# Substitutions in a nanobody against a Gardnerella ImmA/IrrE peptidase

The site on this ImmA/IrrE family metallo-endopeptidase from Gardnerella poses a problem of mixed chemistry. Its helices present leucine, isoleucine and tyrosine alongside acidic and basic groups, so a binder must cover nonpolar surface without stranding charges away from water. All structures and outcomes here are computational predictions, not measurements, and would need experimental confirmation.

Target sequence: MTLNDLYQEAAKQNITIRERNLPDGYYGIYYHPKRLIVLDEGLLEYQQKCALCHELVHAYYGDDGCFISTKAEIRARKVTALRLISLEDYKALEKIYSNMDYLIACELGVTLEILQDYKRYYLENLFCESTCYKPV

Starting nanobody (VHH): EVQLAESGGGLVEPGGSLRLSCAASGRAVSRLAMGWGRQAPGKQRELVATILTFGVIAYVDSVKGRFTISRDNAKNTVYLQMNSLKPEDTAVYYCNAVDLRPGRPASLSWGQGTQVTVSS

Predicted structure:
Amino acid sequence: MTLNDLYQEAAKQNITIRERNLPDGYYGIYYHPKRLIVLDEGLLEYQQKCALCHELVHAYYGDDGCFISTKAEIRARKVTALRLISLEDYKALEKIYSNMDYLIACELGVTLEILQDYKRYYLENLFCESTCYKPV
Amino acid sequence: EVQLAESGGGLVEPGGSLRLSCAASGRAVSRLAMGWGRQAPGKQRELVATILTFGVIAYVDSVKGRFTISRDNAKNTVYLQMNSLKPEDTAVYYCNAVDLRPGRPASLSWGQGTQVTVSS
Repeated sequence: MTLNDLYQEAAKQNITIRERNLPDGYYGIYYHPKRLIVLDEGLLEYQQKCALCHELVHAYYGDDGCFISTKAEIRARKVTALRLISLEDYKALEKIYSNMDYLIACELGVTLEILQDYKRYYLENLFCESTCYKPV
Repeated sequence: EVQLAESGGGLVEPGGSLRLSCAASGRAVSRLAMGWGRQAPGKQRELVATILTFGVIAYVDSVKGRFTISRDNAKNTVYLQMNSLKPEDTAVYYCNAVDLRPGRPASLSWGQGTQVTVSS
């Protein structure tokens, strides 16, 4: 999943993307009535990819950036992590870079936050379900 | 599959220098996360130095300022320059590579190892 792939996804959905200075703590925002994503203009390419993917998830669910619920934000973080990180890539990096999340995130081309979301919401859930449900 | 061949190990006095080489085949080193691990007798293998695909470099604390990892894309080779060597650096040094290919299984490769011995 590349930044260009995400720009193409936005174009297919008639979503406009602009880069502007955003308030502290915002990497991006989605304005549903205007179908507009604004990304913070100070982001590096890998940060832009993560932020754009996150705002596209809000666009898919019709979330409005001014009134996003906690549940909608958690959903967006979970879906973003699953879209940007492959389990096979994570497993290969973990074998060498165990407990070095910064290096894993860098090689995956994602922010540390996205990797941490992947570990929190996907790996922990998958591990629990595999252990609890797996017919062994 | 990526094949890795280490060379440059040997016997050296404390304070001396060695340069390890890891020649890769089957993939350009510019597309790999590469590095060096080492294993001393009776110890677990530890990561020593890493150079990620996009050029991010990391070292274990015990070698910072003494070891330098580098990559030569034209020779398809990764180097570990080891300066100010100490007896505790004695180990078998292994090159490693992680290959994250779109649409293909990720893979991890280790070389056969090269012995570094630091003693009087």

Numbering is sequential along each chain and follows no antibody scheme. Every substitution is in the nanobody, and each step is compared with the parent sequence, the best design up to that point.

## p.Asn96Lys + p.Leu108Lys

In CDR3, Asn96 rests against target Ile96, and Leu108 against target Lys95 and Ile96. With lysine at both positions, the variant ranks far lower. It has no reliable docking, perhaps because the new charges sit poorly beside a nonpolar isoleucine and another lysine.

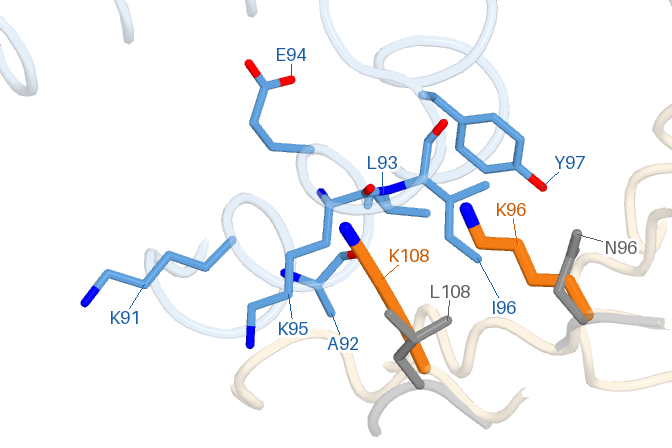
Overlaid on the parent pose, p.Asn96Lys + p.Leu108Lys face target Lys95 and Ile96, with old side chains gray, new ones orange and target residues blue. The close-ups each come from a single predicted structure, whose polar contacts are dashed; the discussion ignores those that don't recur across predictions.

## p.Asn96Asp + p.Leu108Val

The same neighbors of target Lys95 and Ile96 now become aspartate and valine. Predicted binding is essentially unchanged, and the parent sequence stays. Both keep their contacts and Val108 adds target Ala92, suggesting room for conservative variation.

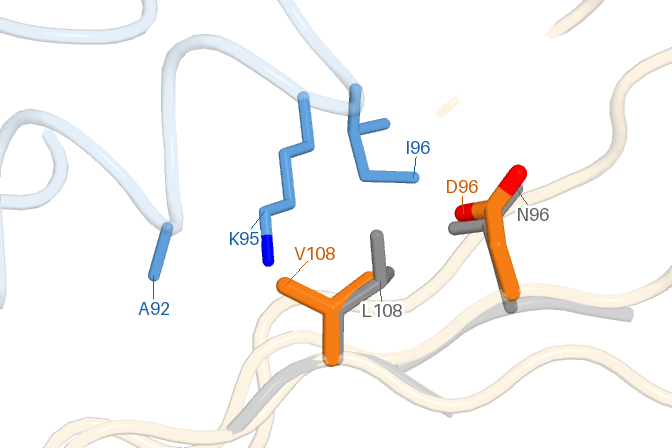
Target Ala92, Lys95 and Ile96 appear with p.Asn96Asp + p.Leu108Val.

## p.Asn96Ser + p.Ala106Asp

Asn96 touches target Ile96, while Ala106 in CDR3 only grazes target Glu88, Asp89 and Ala92. The modelled interface deteriorates sharply, leaving the placement uncertain. Asp106 plausibly meets repulsion from the target's acids, though the shorter Ser96 could contribute.

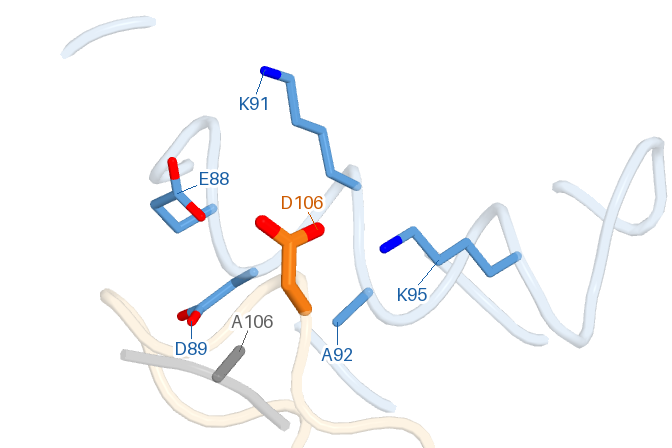
The parent pose carries p.Ala106Asp near target Glu88, Asp89 and Ala92.

## p.Ala33Phe + p.Leu52Tyr

Ala33 in CDR1 lies against target Glu107, and Leu52 in CDR2 spans target Tyr97, Leu103 and Glu107. This variant is expected to be a much weaker binder. No dependable pose emerges, and the rings may be too bulky for the space around the glutamate.

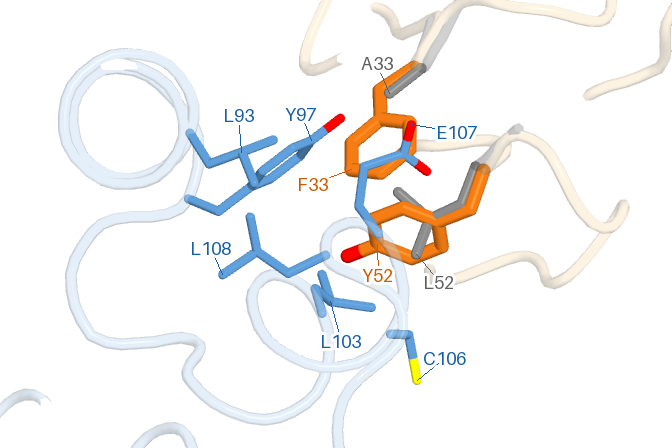
Here p.Ala33Phe + p.Leu52Tyr are overlaid on the parent pose by target Tyr97, Leu103 and Glu107.

## p.Ala33Leu + p.Leu108Phe

Both Ala33, beside target Glu107, and Leu108, on target Lys95 and Ile96, grow larger. Predicted binding is far weaker. The nanobody finds no settled position, and crowding at either site could be responsible.

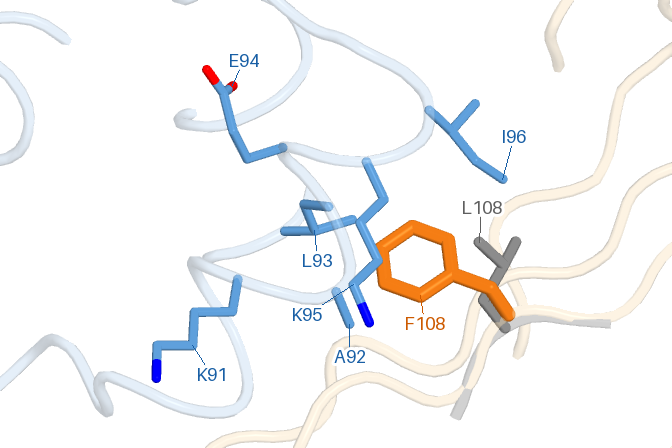
Target Lys95 and Ile96 are drawn with p.Leu108Phe in the parent pose.

## p.Val98Ile + p.Pro102Gly

Within CDR3, Val98 contacts target Leu93 and Ile96, whereas Pro102 has no lasting partner. The modelled interface improves, and this becomes the parent sequence. Ile98 keeps valine's contacts and also reaches target Ala92 and Tyr97, so its extra carbon probably fills nonpolar space. Gly102 makes no steady contact but could help by freeing the loop.

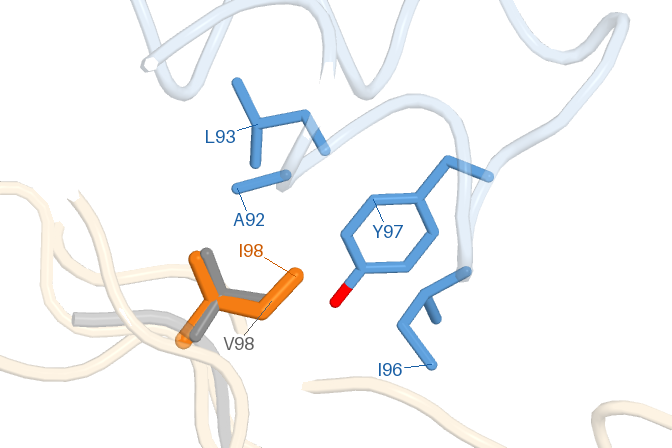
The p.Val98Ile substitution sits among target Ala92, Leu93, Ile96 and Tyr97.

## p.Arg31Asp + p.Phe54Ser

Arg31 in CDR1 has no persistent contact, and Phe54 in CDR2 merely brushes target Cys106 and Glu107. The modelled interaction gets stronger, so both substitutions are carried forward. Asp31 and Ser54 engage no more than their predecessors, but nanobody Leu52 now reaches target Cys106, and Thr53 adds packing against target Glu107. CDR2 may settle closer without the ring, although either substitution could be responsible.

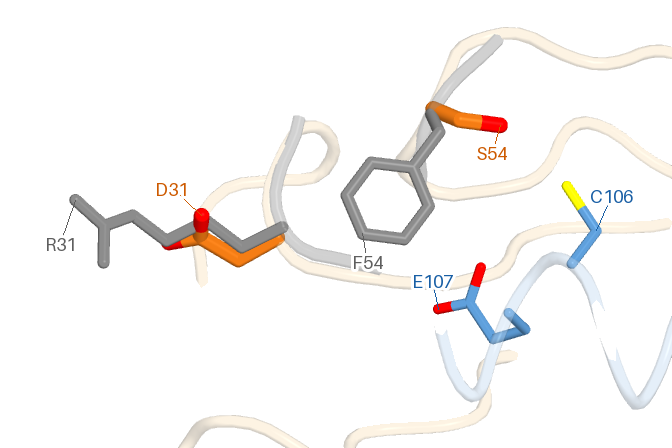
Target Cys106 and Glu107 are shown with p.Arg31Asp + p.Phe54Ser.

## p.Val56Leu + p.Leu100Phe

Val56 in CDR2 leans on target Cys106, and Leu100 in CDR3 on target Asp89 and Leu93. The variant ranks much lower, without a trustworthy pose. Both replacements remain hydrophobic, which points to size or shape as the difficulty.

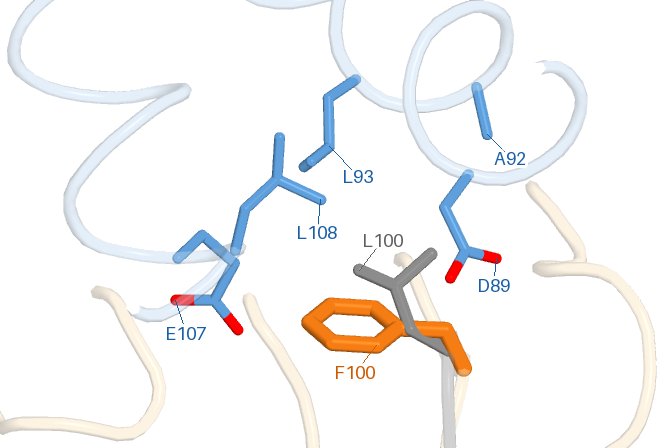
In this view p.Leu100Phe lies near target Asp89, Ala92 and Leu93.

## p.Thr53Pro + p.Leu100Tyr

Thr53 in CDR2 hydrogen-bonds to target Glu107 through both backbone and side chain, while Leu100 covers target Asp89 and Leu93. Predicted binding is much weaker, and the docking becomes uncertain. Proline has neither an amide hydrogen nor a hydroxyl to offer the glutamate, and Tyr100 may also fit badly.

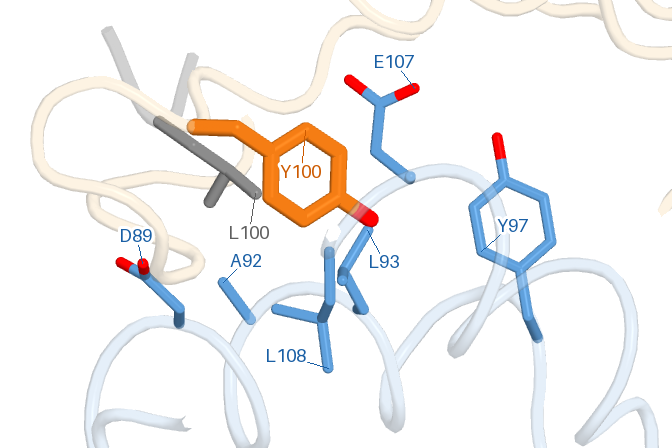
Laid onto the parent pose, p.Leu100Tyr appears by target Asp89, Leu93 and Tyr97.

## p.Ser54Asn + p.Ile98Leu

Ser54 skims target Cys106 and Glu107, and Ile98 nestles against target Ala92, Leu93, Ile96 and Tyr97. The modelled interface deteriorates markedly. Leu98 misses target Tyr97, framework Trp110 loses target Ile96, and Asn54 brushes only target Cys106. Leucine's different branching may disturb the local fit, though the asparagine cannot be excluded.

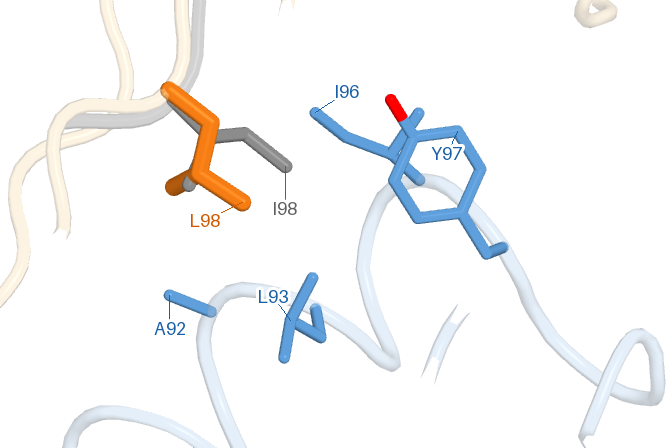
Target Ala92, Leu93, Ile96 and Tyr97 surround p.Ile98Leu.

## p.Thr53Met + p.Arg101Tyr

Thr53 hydrogen-bonds to target Glu107, while Arg101 in CDR3 makes no stable contact. The modelled interaction gets far weaker. Met53 keeps the backbone bond and the packing but loses the side-chain bond, and Tyr101 finds no partner. The missing hydroxyl is the likeliest explanation.

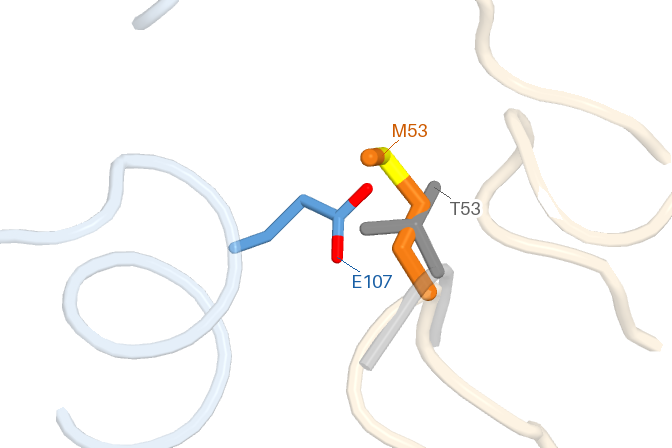
The p.Thr53Met substitution is shown beside target Glu107.

## p.Ala33Val + p.Leu100Phe

Ala33 abuts target Glu107, and Leu100 lies on target Asp89 and Leu93. With valine and phenylalanine there, the design is expected to be a far weaker binder. Its placement is unresolved, as with earlier enlargements at these positions, so both may be short of room.

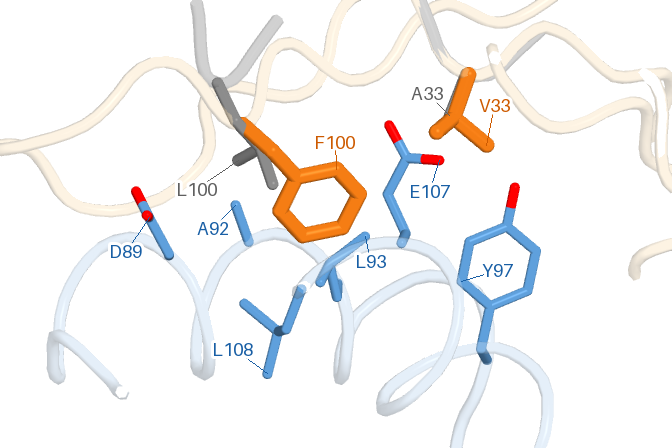
The parent pose displays p.Ala33Val + p.Leu100Phe near target Asp89, Leu93 and Glu107.

## p.Leu52Tyr + p.Pro105Arg

Leu52 contacts target Tyr97, Leu103, Cys106 and Glu107, whereas Pro105 in CDR3 hardly meets target Glu88. The result ranks far lower and lacks a credible pose. Tyr52 has now accompanied this outcome with different partners, which casts suspicion on its ring without proving it responsible.

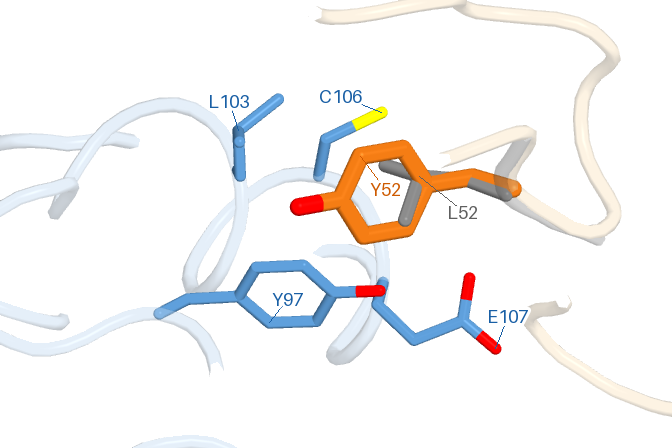
Target Tyr97, Leu103, Cys106 and Glu107 frame p.Leu52Tyr in the parent pose.

## p.Ile57Leu + p.Arg104Gly

Neither Ile57 in CDR2 nor Arg104 in CDR3 touches the target consistently. The variant ranks about level with the parent sequence, which is retained. Leu57 and Gly104 likewise stay clear, presumably explaining the tolerance.

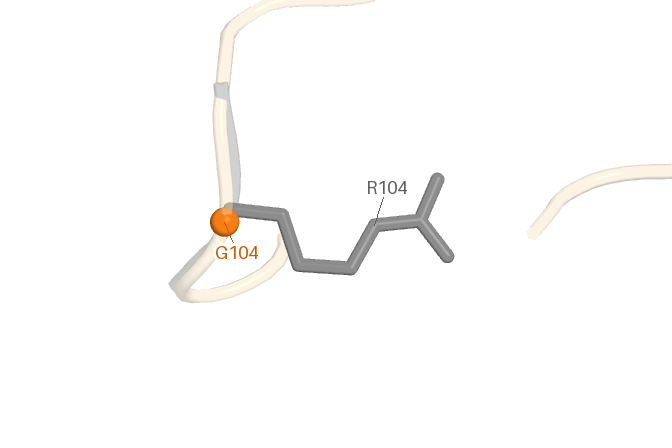
The p.Arg104Gly substitution is shown with no target residue close enough to draw.

## p.Leu52Ile + p.Ile98Asn

Leu52 lies across target Tyr97, Leu103, Cys106 and Glu107, and Ile98 sits against target Ala92, Leu93, Ile96 and Tyr97. The modelled interface deteriorates severely, and no convincing pose remains. Asn98 probably places a polar amide on a largely nonpolar patch, while the altered branching of Ile52 may also spoil the fit.

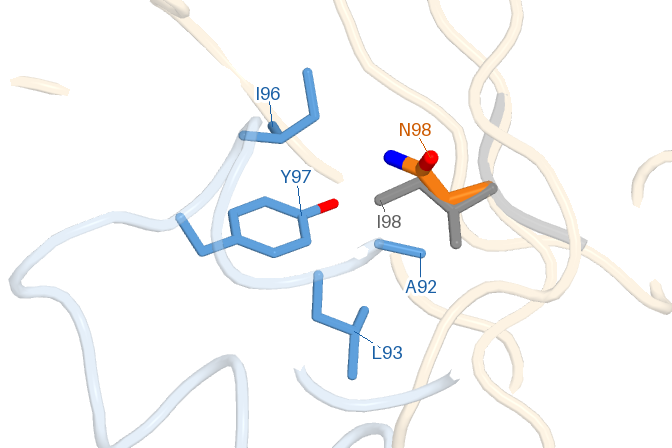
Set into the parent pose, p.Ile98Asn appears among target Ala92, Leu93, Ile96 and Tyr97.

## p.Thr50Asn + p.Arg101Lys

Thr50 in CDR2 both packs against and hydrogen-bonds to target Tyr97, while Arg101 has no regular partner. Predicted binding is weaker. Asn50 preserves the packing but not the bond, and Lys101 remains unengaged. The amide probably cannot reproduce the geometry of threonine's hydroxyl.

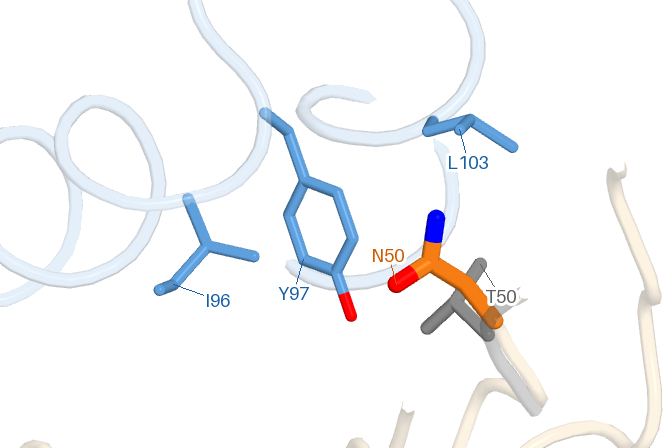
Target Ile96, Tyr97 and Leu103 are shown around p.Thr50Asn.

## p.Ala33Glu + p.Arg101Lys

Ala33 borders target Glu107, and Arg101 holds no steady contact. The modelled interaction gets much weaker, with no well-defined docking. Lys101 is compatible with a pose in the previous step, so Glu33 is the likelier cause, bringing bulk and negative charge up to the target's glutamate.

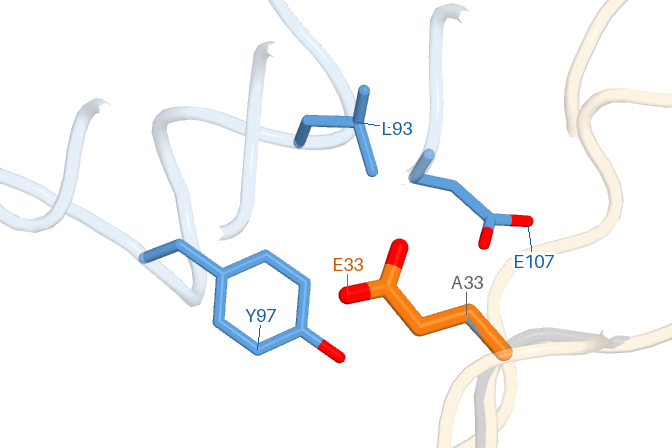
Overlaid on the parent pose, p.Ala33Glu lies near target Leu93, Tyr97 and Glu107.

## p.Leu52Arg + p.Thr53His

Leu52 bridges target Tyr97, Leu103, Cys106 and Glu107, and Thr53 hydrogen-bonds to that glutamate. The variant ranks much lower and has no reliable placement. Arginine might pair with an acid in principle, but here it probably sacrifices nonpolar packing while histidine removes a well-placed hydroxyl.

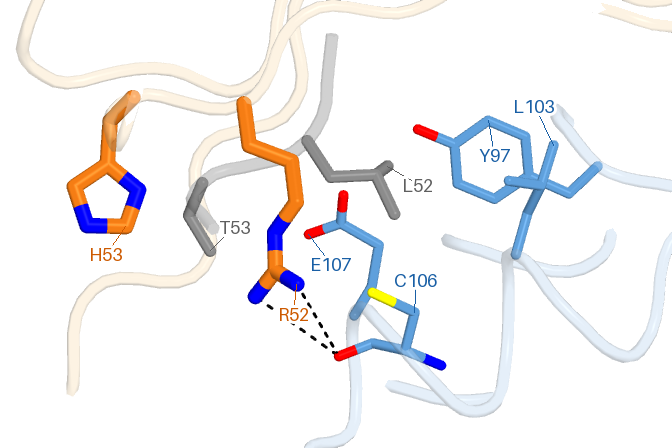
Target Tyr97, Leu103, Cys106 and Glu107 are drawn with p.Leu52Arg + p.Thr53His.

## The resulting design

The best design carries p.Arg31Asp + p.Phe54Ser + p.Val98Ile + p.Pro102Gly. It ranks far higher than the starting nanobody, and its interface is modelled with confidence.

Final sequence: EVQLAESGGGLVEPGGSLRLSCAASGRAVSDLAMGWGRQAPGKQRELVATILTSGVIAYVDSVKGRFTISRDNAKNTVYLQMNSLKPEDTAVYYCNAIDLRGGRPASLSWGQGTQVTVSS

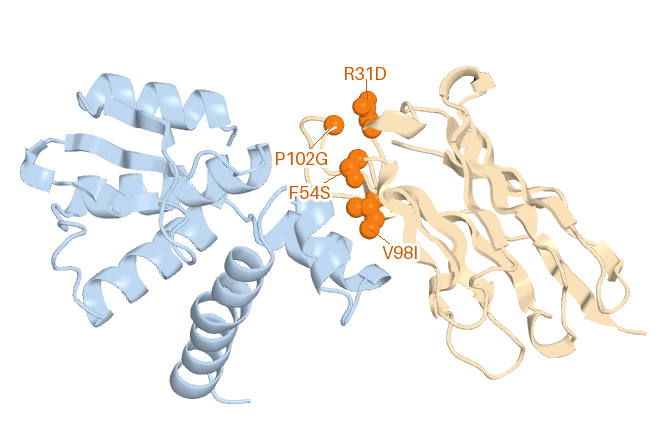
The whole final complex shows the target in pale blue, the nanobody in pale orange and the substituted side chains as orange spheres.

## What this target wants from a binder

The predictions favor closely fitted aliphatic side chains over the target's nonpolar surface. In CDR3, that means isoleucine at 98 against target Ala92, Leu93, Ile96 and Tyr97, leucine at 100 by target Leu93, and leucine or valine at 108 by target Ile96. In CDR2, Leu52, Val56 and Ala58 together cover target Leu103 and Cys106. Framework Leu47 meets target Tyr97 and Met100, and Trp110 meets target Ile96.

They also favor threonines at 50 and 53, hydrogen-bonded to target Tyr97 and Glu107 respectively, and a small alanine at 33 beside that glutamate.

Substitutions come in pairs here, so individual blame is inferred. The predictions disfavor added bulk at 33, rings at 52 or 100, departures from Leu52 and Ile98 even to their isomers, and like charges near target Glu88, Asp89, Lys95 or Glu107.